# Mutating a nanobody against an FeS cluster biogenesis protein

The target is a 109-residue FeS cluster biogenesis domain-containing protein. The site of interest spans a helix, several strands and their neighbouring loops, and mixes hydrophobic side chains with polar ones.

Target sequence: MAVELTEAAAKQVRELKRAQNLPENVFLRMGVKGGGCSGLSYSLEFDSEIGTHDKEFEIDGIRVVVDKKSYLYLNGTTLDYVQQGLTGGFTFLNPSAKSSCGCGTSFSA

Starting nanobody: EVQLVESGGGVVQPGGSLRLSCVASRIIIKYNPMAWYRQTPGNQRDWLATITSGGSTNYADSVKGRFTVSRDNAKNTVYLQMNSLRPEDTALYYCRDDVFGYWGQGTLVTVSS

Predicted starting complex, target first:
């Protein structure tokens, strides 16, 4: 249907925005870029500017924005947050991906 | 792809100074805390300094008073000013985005006479 966030990911995003005192108009941008060990990679950033080809979602109180091209790859994915040893990390869960790099940030379609 | 690119490393005599830069591309970093780390062969990366989106800074005891982290959000860049360099500061220096976990490739600093 759309992009989703796990409860862990949503909590982490809210905490990061609170801890950095980010303005309410700052949203989470998800994207797909060329690169990585499998040819495509996920990207995350905080952003405040919305273009005409962006899709907007509100998930658990969090504004999420995805450009139209990236949405072709991100539709049906879930963003998760997993504590791994000393540092945690965001990871994308995509059951439709054909392969993924061991780092969790690259995939092939 | 998202990239953090460090530069400004080199060879310097003890007591000297260097200014490292970390330029981000395909990610806007002005909303993120950013950090500097360093690594010597065979060891884990050591945290050195963090700067918040609002400009507040924190330093490891080993570099406090000698290193200064700063940022220029208009240039999407973070800096590390390193003064009073010592041979033990010789390392590969990395920039990191503390929100989403992106790392740079590192820039080498060698302090030797």
């Amino acid at each position: 249907m759309a992009v989703e966030l796990t409860e862990a990911a949503a909590k982490q995003v809210r905490e990061l925005k609170r801890a950095q005192n980010l303005p309410e108009n700052v949203f989470l941008r998800m994207g797909v870029k060329g690169g990585g060990c499998s040819g495509l990679s996920y990207s995350l950033e905080f952003d405040s500017e919305i273009g005409t080809h962006d899709k907007e979602f509100e998930i658990d109180g969090i504004r999420v924005v995805v450009d139209k091209k990236s949405y072709l790859y991100l539709n049906g994915t879930t963003l998760d947050y997993v504590q791994q040893g000393l540092t945690g990390g965001f990871t994308f869960l995509n059951p439709s991906a054909k392969s993924s790099c061991g780092c969790g940030t690259s995939f092939s379609a | 792809e998202v990239q953090l690119v460090e530069s400004g490393g080199g060879v310097v005599q003890p007591g000297g100074s260097l200014r490292l830069s970390c330029v981000a591309s395909r990610i806007i970093i002005k909303y993120n805390p950013m950090a500097w780390y360093r690594q010597t062969p065979g060891n884990q990366r050591d945290w050195l300094a963090t700067i918040t989106s609002g400009g507040s800074t924190n330093y490891a005891d080993s570099v406090k008073g000698r290193f200064t982290v700063s940022r220029d959000n208009a240039k999407n860049t973070v800096y590390l000013q390193m003064n009073s360099l010592r041979p033990e500061d010789t390392a590969l220096y990395y920039c990191r985005d503390d929100v989403f976990g992106y790392w740079g490739q590192g820039t080498l600093v060698t302090v030797s006479s």

Nothing here comes from experiment: structures and binding effects are all computed predictions. Numbering runs sequentially along each chain, not by an antibody scheme. Each step mutates the parent, the best nanobody so far. The first parent cannot be placed reliably on the target.

## CDR1 and its neighbouring loops

The first step, Ile27Met/Tyr31Phe, reduces predicted binding. It puts a flexible side chain in place of a branched one in CDR1 and removes a hydroxyl from the same loop. Neither design docks convincingly, so contacts cannot explain the loss.

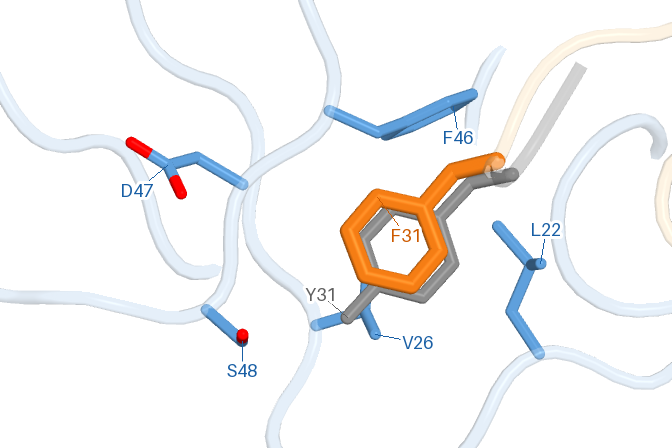
Tyr31Phe near target Leu22, Val26, Phe46, Asp47 and Ser48, with the old side chain gray, the new one orange and target residues blue. Dashes in these pictures mark polar contacts in a single prediction; the text goes by what most predictions agree on, which may be fewer bonds.

With Tyr31Glu/Phe100Leu, the predicted effect is negative. Two aromatic rings go at once, one for an acid in CDR1 and one for a smaller hydrophobe in CDR3. The placement stays uncertain, and neither mutation can be singled out.

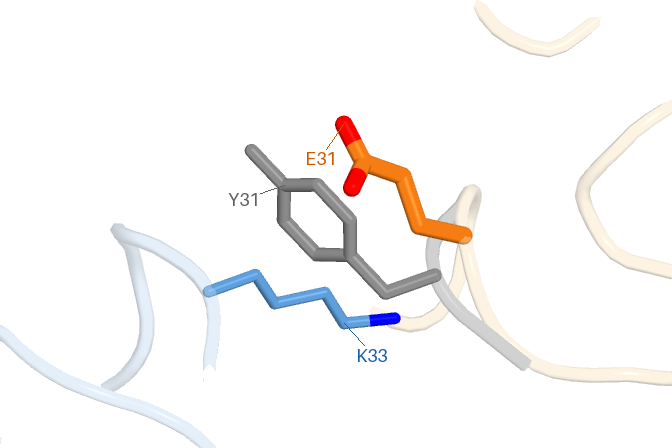
Tyr31Glu near target Lys33, with the old binder laid onto the new pose.

Ser53Glu/Phe100Tyr lowers predicted binding. CDR2 gains a long, charged side chain and the CDR3 ring gains a hydroxyl, but there is no dependable interface in which to judge them.

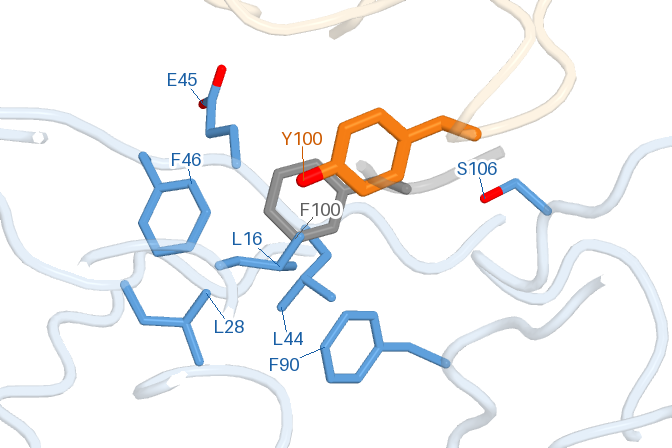
Phe100Tyr among target Leu16, Leu28, Leu44, Glu45, Phe46, Phe90 and Ser106.

After Asn32Gly/Pro33Thr, predicted binding is about unchanged. A defined pose does emerge: Gly32 grazes the target's Gln20, and Thr33 hydrogen-bonds to that glutamine through both backbone and side chain. These contacts bring no net gain, and the parent stays.

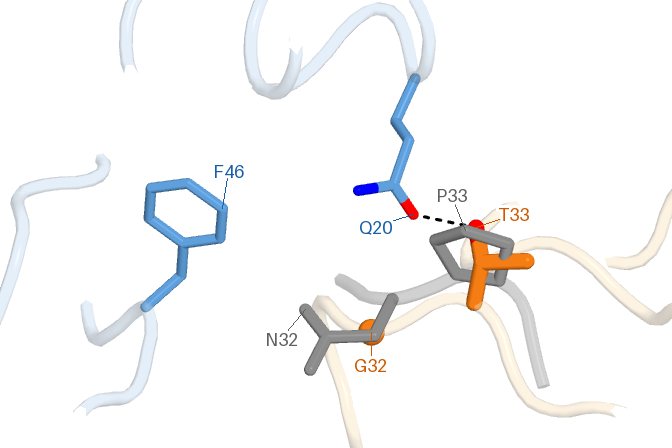
Asn32Gly/Pro33Thr beside target Gln20 and Phe46.

Asn32Asp improves predicted binding and becomes the parent. The nanobody now has a credible pose, although Asp32 only brushes the target's Gln20 and Phe46. Such light contact hardly explains the gain; the carboxylate may instead help CDR1 hold a suitable shape.

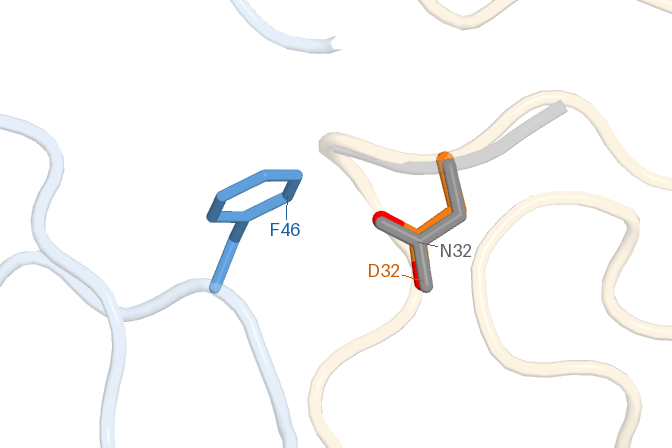
Asn32Asp next to target Phe46.

## CDR1 along the target's strand

For Ile28Asn/Asp32Asn, the predicted effect is strongly negative. In the parent, the backbone of Ile28 hydrogen-bonds to the target's Glu45; in the variant, the whole pose is in doubt. Undoing Asn32Asp could account for this, though Asn28 is not tested alone.

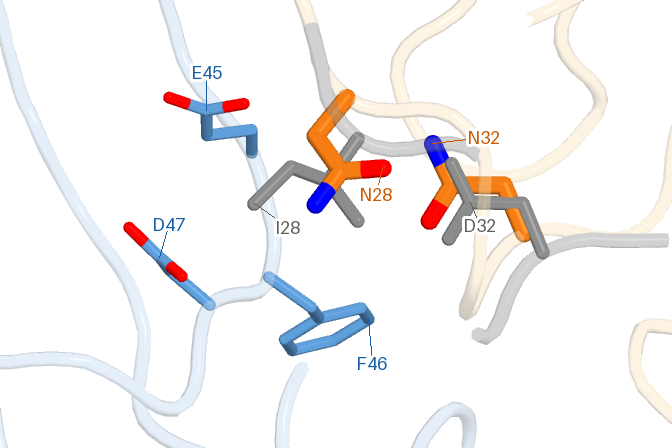
Ile28Asn/Asp32Asn beside target Glu45, Phe46 and Asp47.

Ile28Thr leaves predicted binding essentially where it was and is not kept. Threonine makes the same hydrogen bond to the target's Glu45. That bond uses the nanobody's backbone, which probably explains why a smaller, polar side chain serves equally well.

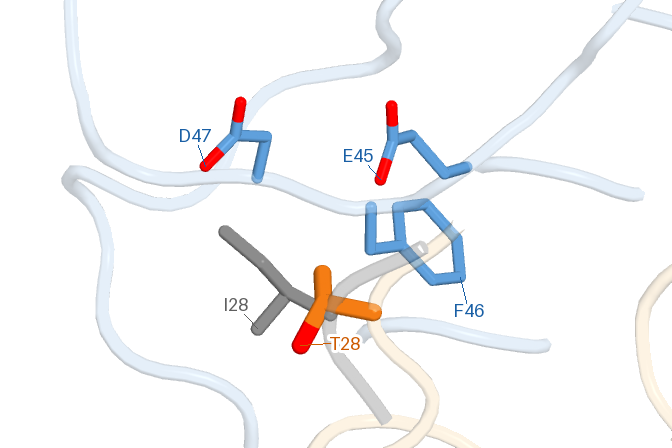
Ile28Thr alongside target Glu45, Phe46 and Asp47.

## The helix and the hydrophobic patch

Predicted binding falls sharply with Pro33Tyr/Phe100Val. The parent's Pro33 rests against the target's Gln20, while Phe100 nestles among target Leu28, Leu44, Glu45, Phe46 and Phe90. The variant has no trustworthy pose. Valine is probably too short to fill that largely hydrophobic patch, but the bulky Tyr33 may also contribute.

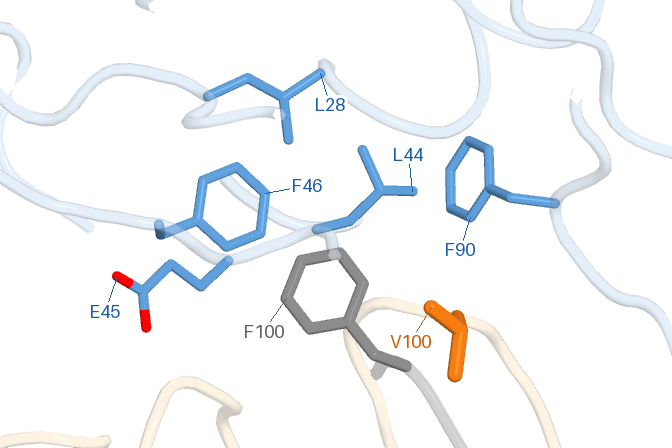
Phe100Val facing target Leu28, Leu44, Glu45, Phe46 and Phe90.

Ser53Leu has a large negative predicted effect. Ser53 holds the target's Gln20 with two hydrogen bonds, one from its backbone and one from its hydroxyl. Leucine removes the hydroxyl and adds bulk beside a polar amide, a plausible reason why the pose dissolves.

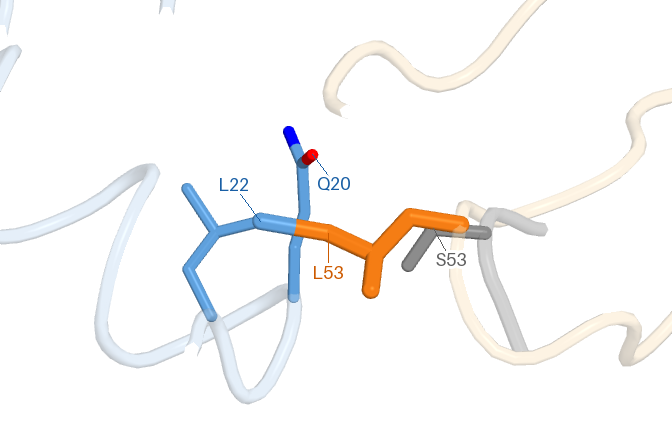
Ser53Leu beside target Gln20 and Leu22.

Arg26Lys/Asp32Pro greatly reduces predicted binding. The parent's contacts here are faint, Arg26 with target Lys33 and Glu45, and Asp32 with target Gln20 and Phe46, yet the docking becomes unreliable. Lysine preserves the charge, whereas proline removes the carboxylate and constrains the backbone. Proline is thus the likelier cause, though the pair cannot be separated.

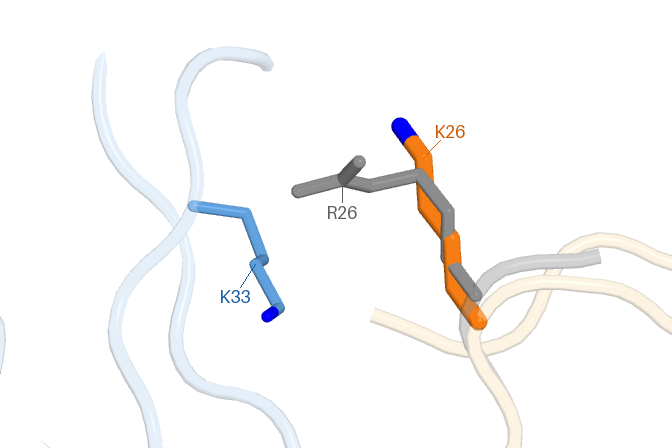
Arg26Lys near target Lys33, with the variant laid onto the earlier design's pose.

The predicted effect of Ile28Ser/Val99Tyr is positive, and both mutations carry forward. Ser28 retains the backbone bond to the target's Glu45. Val99 lies against target Leu16 and Phe46; Tyr99 keeps both, reaches Gln20 and hydrogen-bonds to the backbone of Leu16. The new contacts all belong to tyrosine, but the gain belongs to the pair.

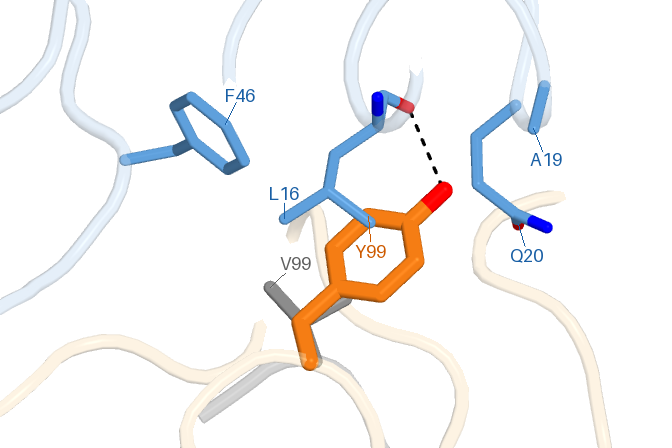
Val99Tyr among target Leu16, Ala19, Gln20 and Phe46.

With Ser28Thr/Ser53Asp, predicted binding drops steeply. The parent's hydrogen bonds from Ser28 to target Glu45 and from Ser53 to target Gln20 give way to an uncertain placement. Threonine was tolerated at position 28 in an earlier parent, so suspicion falls on Asp53, whose carboxylate cannot donate a hydrogen bond as serine's hydroxyl can.

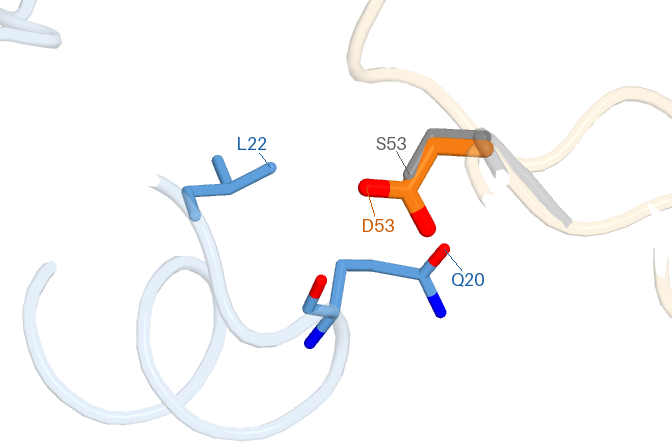
Ser53Asp near target Gln20 and Leu22, with the variant laid onto the earlier design's pose.

Tyr99Ser improves predicted binding, giving a new parent. Serine gives up tyrosine's hydrogen bond and its contacts with target Gln20 and Phe46, touching only Leu16. Elsewhere, the nanobody's Val2 comes to rest on the target's Ser43. A small residue may let the nanobody settle differently, and tyrosine's extra contacts are evidently dispensable in the model.

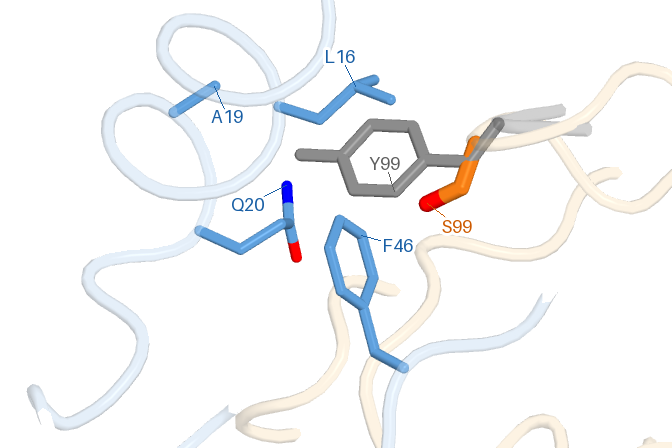
Tyr99Ser among target Leu16, Ala19, Gln20 and Phe46.

On its own, Phe100Leu has a strongly negative predicted effect. The ring's contacts with target Leu28, Leu44, Glu45, Phe46 and Phe90 are replaced by no dependable pose at all. Leucine is hydrophobic too, so the patch seems to need phenylalanine's size and flat shape as well.

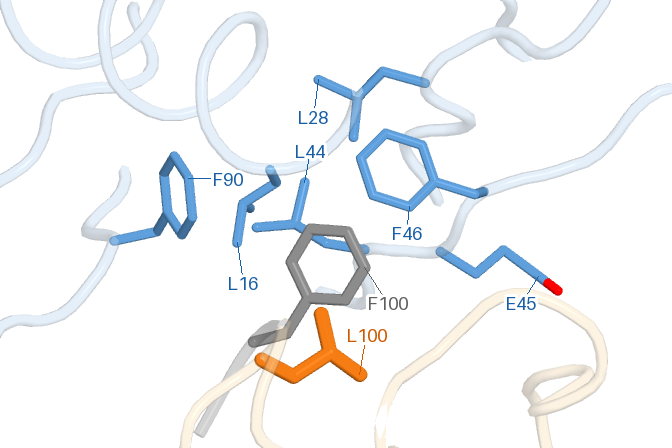
Phe100Leu facing target Leu16, Leu28, Leu44, Glu45, Phe46 and Phe90, with the variant laid onto the earlier design's pose.

## Side chains in CDR3 and CDR1

Arg96Lys makes no appreciable difference to predicted binding, so the parent stays. Neither side chain keeps a consistent contact with the target, and the positive charge is conserved.

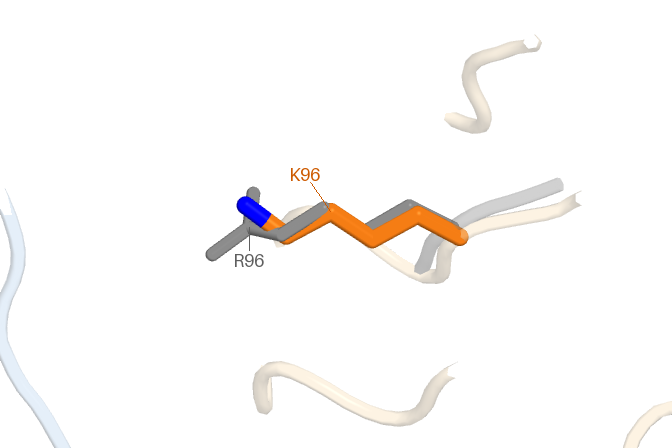
Arg96Lys, with no target residue close enough to draw.

Predicted binding is about the same with Arg26Asp. Arg26 leans on the target's Lys33 and hydrogen-bonds to the backbone of Gly34; aspartate keeps only the Lys33 contact. An acid beside lysine might offset the lost bond, or the position may simply matter little. Arginine stays.

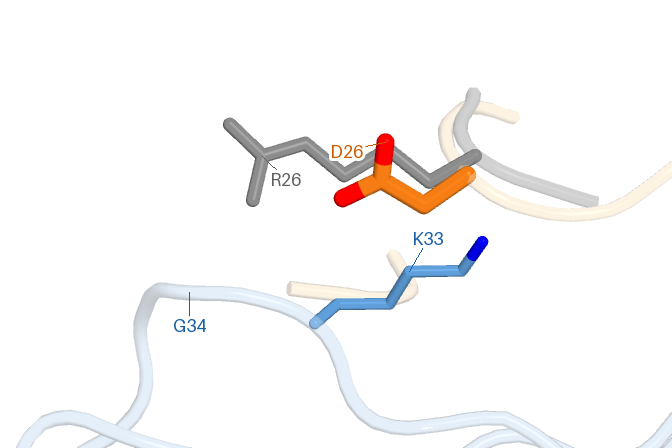
Arg26Asp beside target Lys33 and Gly34.

For Lys30Arg/Arg96Lys, the predicted effect is neutral. Position 30 has no lasting partner with either residue. Lys96 this time hydrogen-bonds to the backbone of the target's Leu86, but that bond is absent with Arg96Lys alone and brings no evident benefit. Neither mutation is retained.

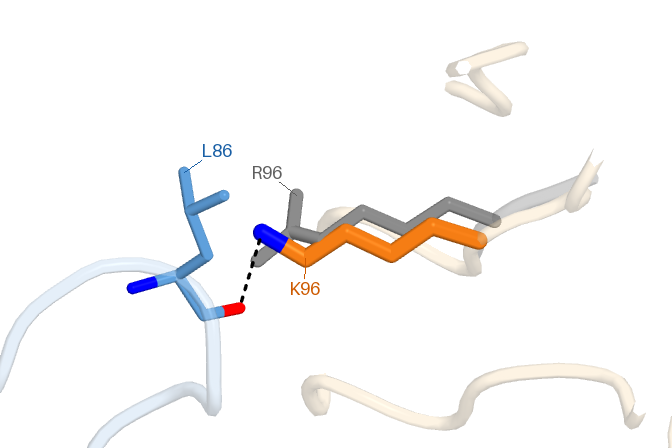
Arg96Lys near target Leu86.

Arg26Phe/Phe100Leu reduces predicted binding by a wide margin. Phe26 loses arginine's bond to target Gly34 and merely skims Lys33 and Glu45. Leu100 still meets target Leu44, Glu45 and Phe90 but no longer reaches Leu28 or Phe46, and the nanobody's Glu1 leaves target Gly35. Phe100Leu is costly even alone, so an underfilled patch may be explanation enough.

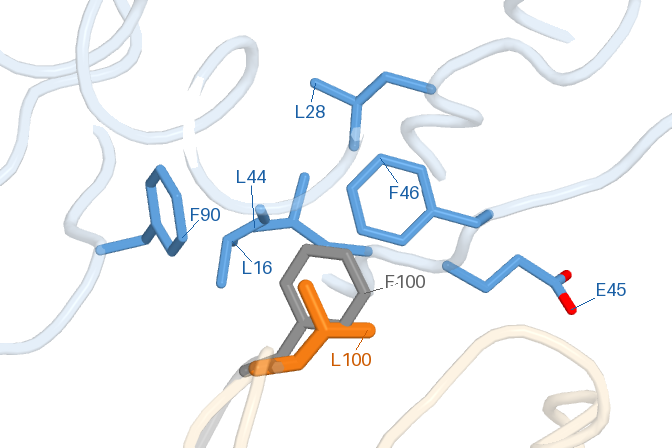
Phe100Leu among target Leu16, Leu28, Leu44, Glu45, Phe46 and Phe90.

Lys30Arg alone leaves predicted binding effectively unchanged and is not adopted. Neither residue engages the target steadily, which fits a position where one positive side chain can stand in for another.

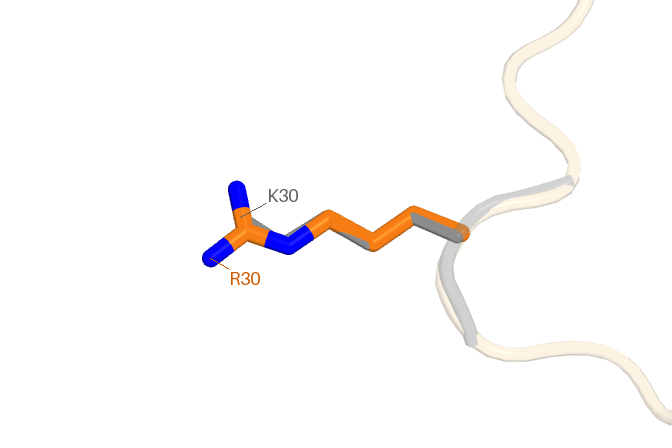
Lys30Arg, with no target residue near enough to show.

## What this target wants from a binder

The best design is the parent produced by Tyr99Ser. It differs from the start by Ile28Ser/Asn32Asp/Val99Ser, has far better predicted binding, and is modelled with a confident interface.

Final nanobody: EVQLVESGGGVVQPGGSLRLSCVASRISIKYDPMAWYRQTPGNQRDWLATITSGGSTNYADSVKGRFTVSRDNAKNTVYLQMNSLRPEDTALYYCRDDSFGYWGQGTLVTVSS

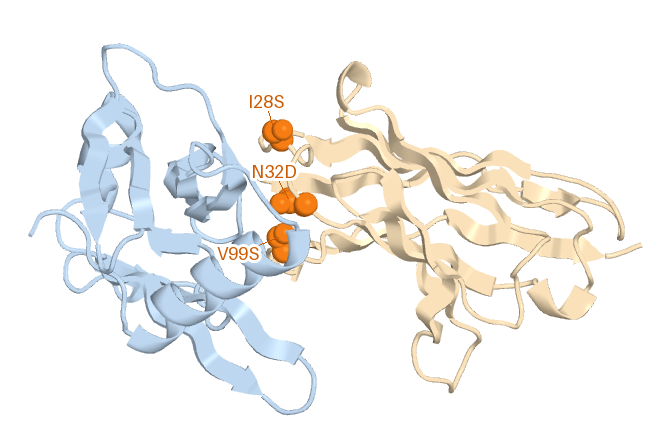
The final complex, with the target pale blue, the binder pale orange and side chains that differ from the start as orange spheres.

The predictions favor phenylalanine at nanobody position 100, filling the patch around target Leu28, Leu44, Phe46 and Phe90. They also favor a small hydroxyl side chain at 53 to hydrogen-bond with target Gln20, and aspartate at 32, whose role looks indirect. At 99, beside target Leu16, serine beats tyrosine despite touching less.

Around these, Tyr31 lies against target Leu22, Val26, Phe46 and Asp47 and hydrogen-bonds to Ser48, while Pro33 meets Gln20. Neither is mutated alone, so their importance is inferred. Position 28 bonds to target Glu45 through its backbone and accepts isoleucine, threonine or serine. Ile27 against target Glu45, Tyr102 bonding to the backbone of Leu44, and the N-terminus against Gly34 to Gly36 and Ser43 complete the main interface.

The predictions argue against smaller aliphatic residues at 100, bulk and probably acids at 53, and giving up Asp32. Conservative swaps at 30 and 96, or a charge reversal at 26, offer no predicted gain.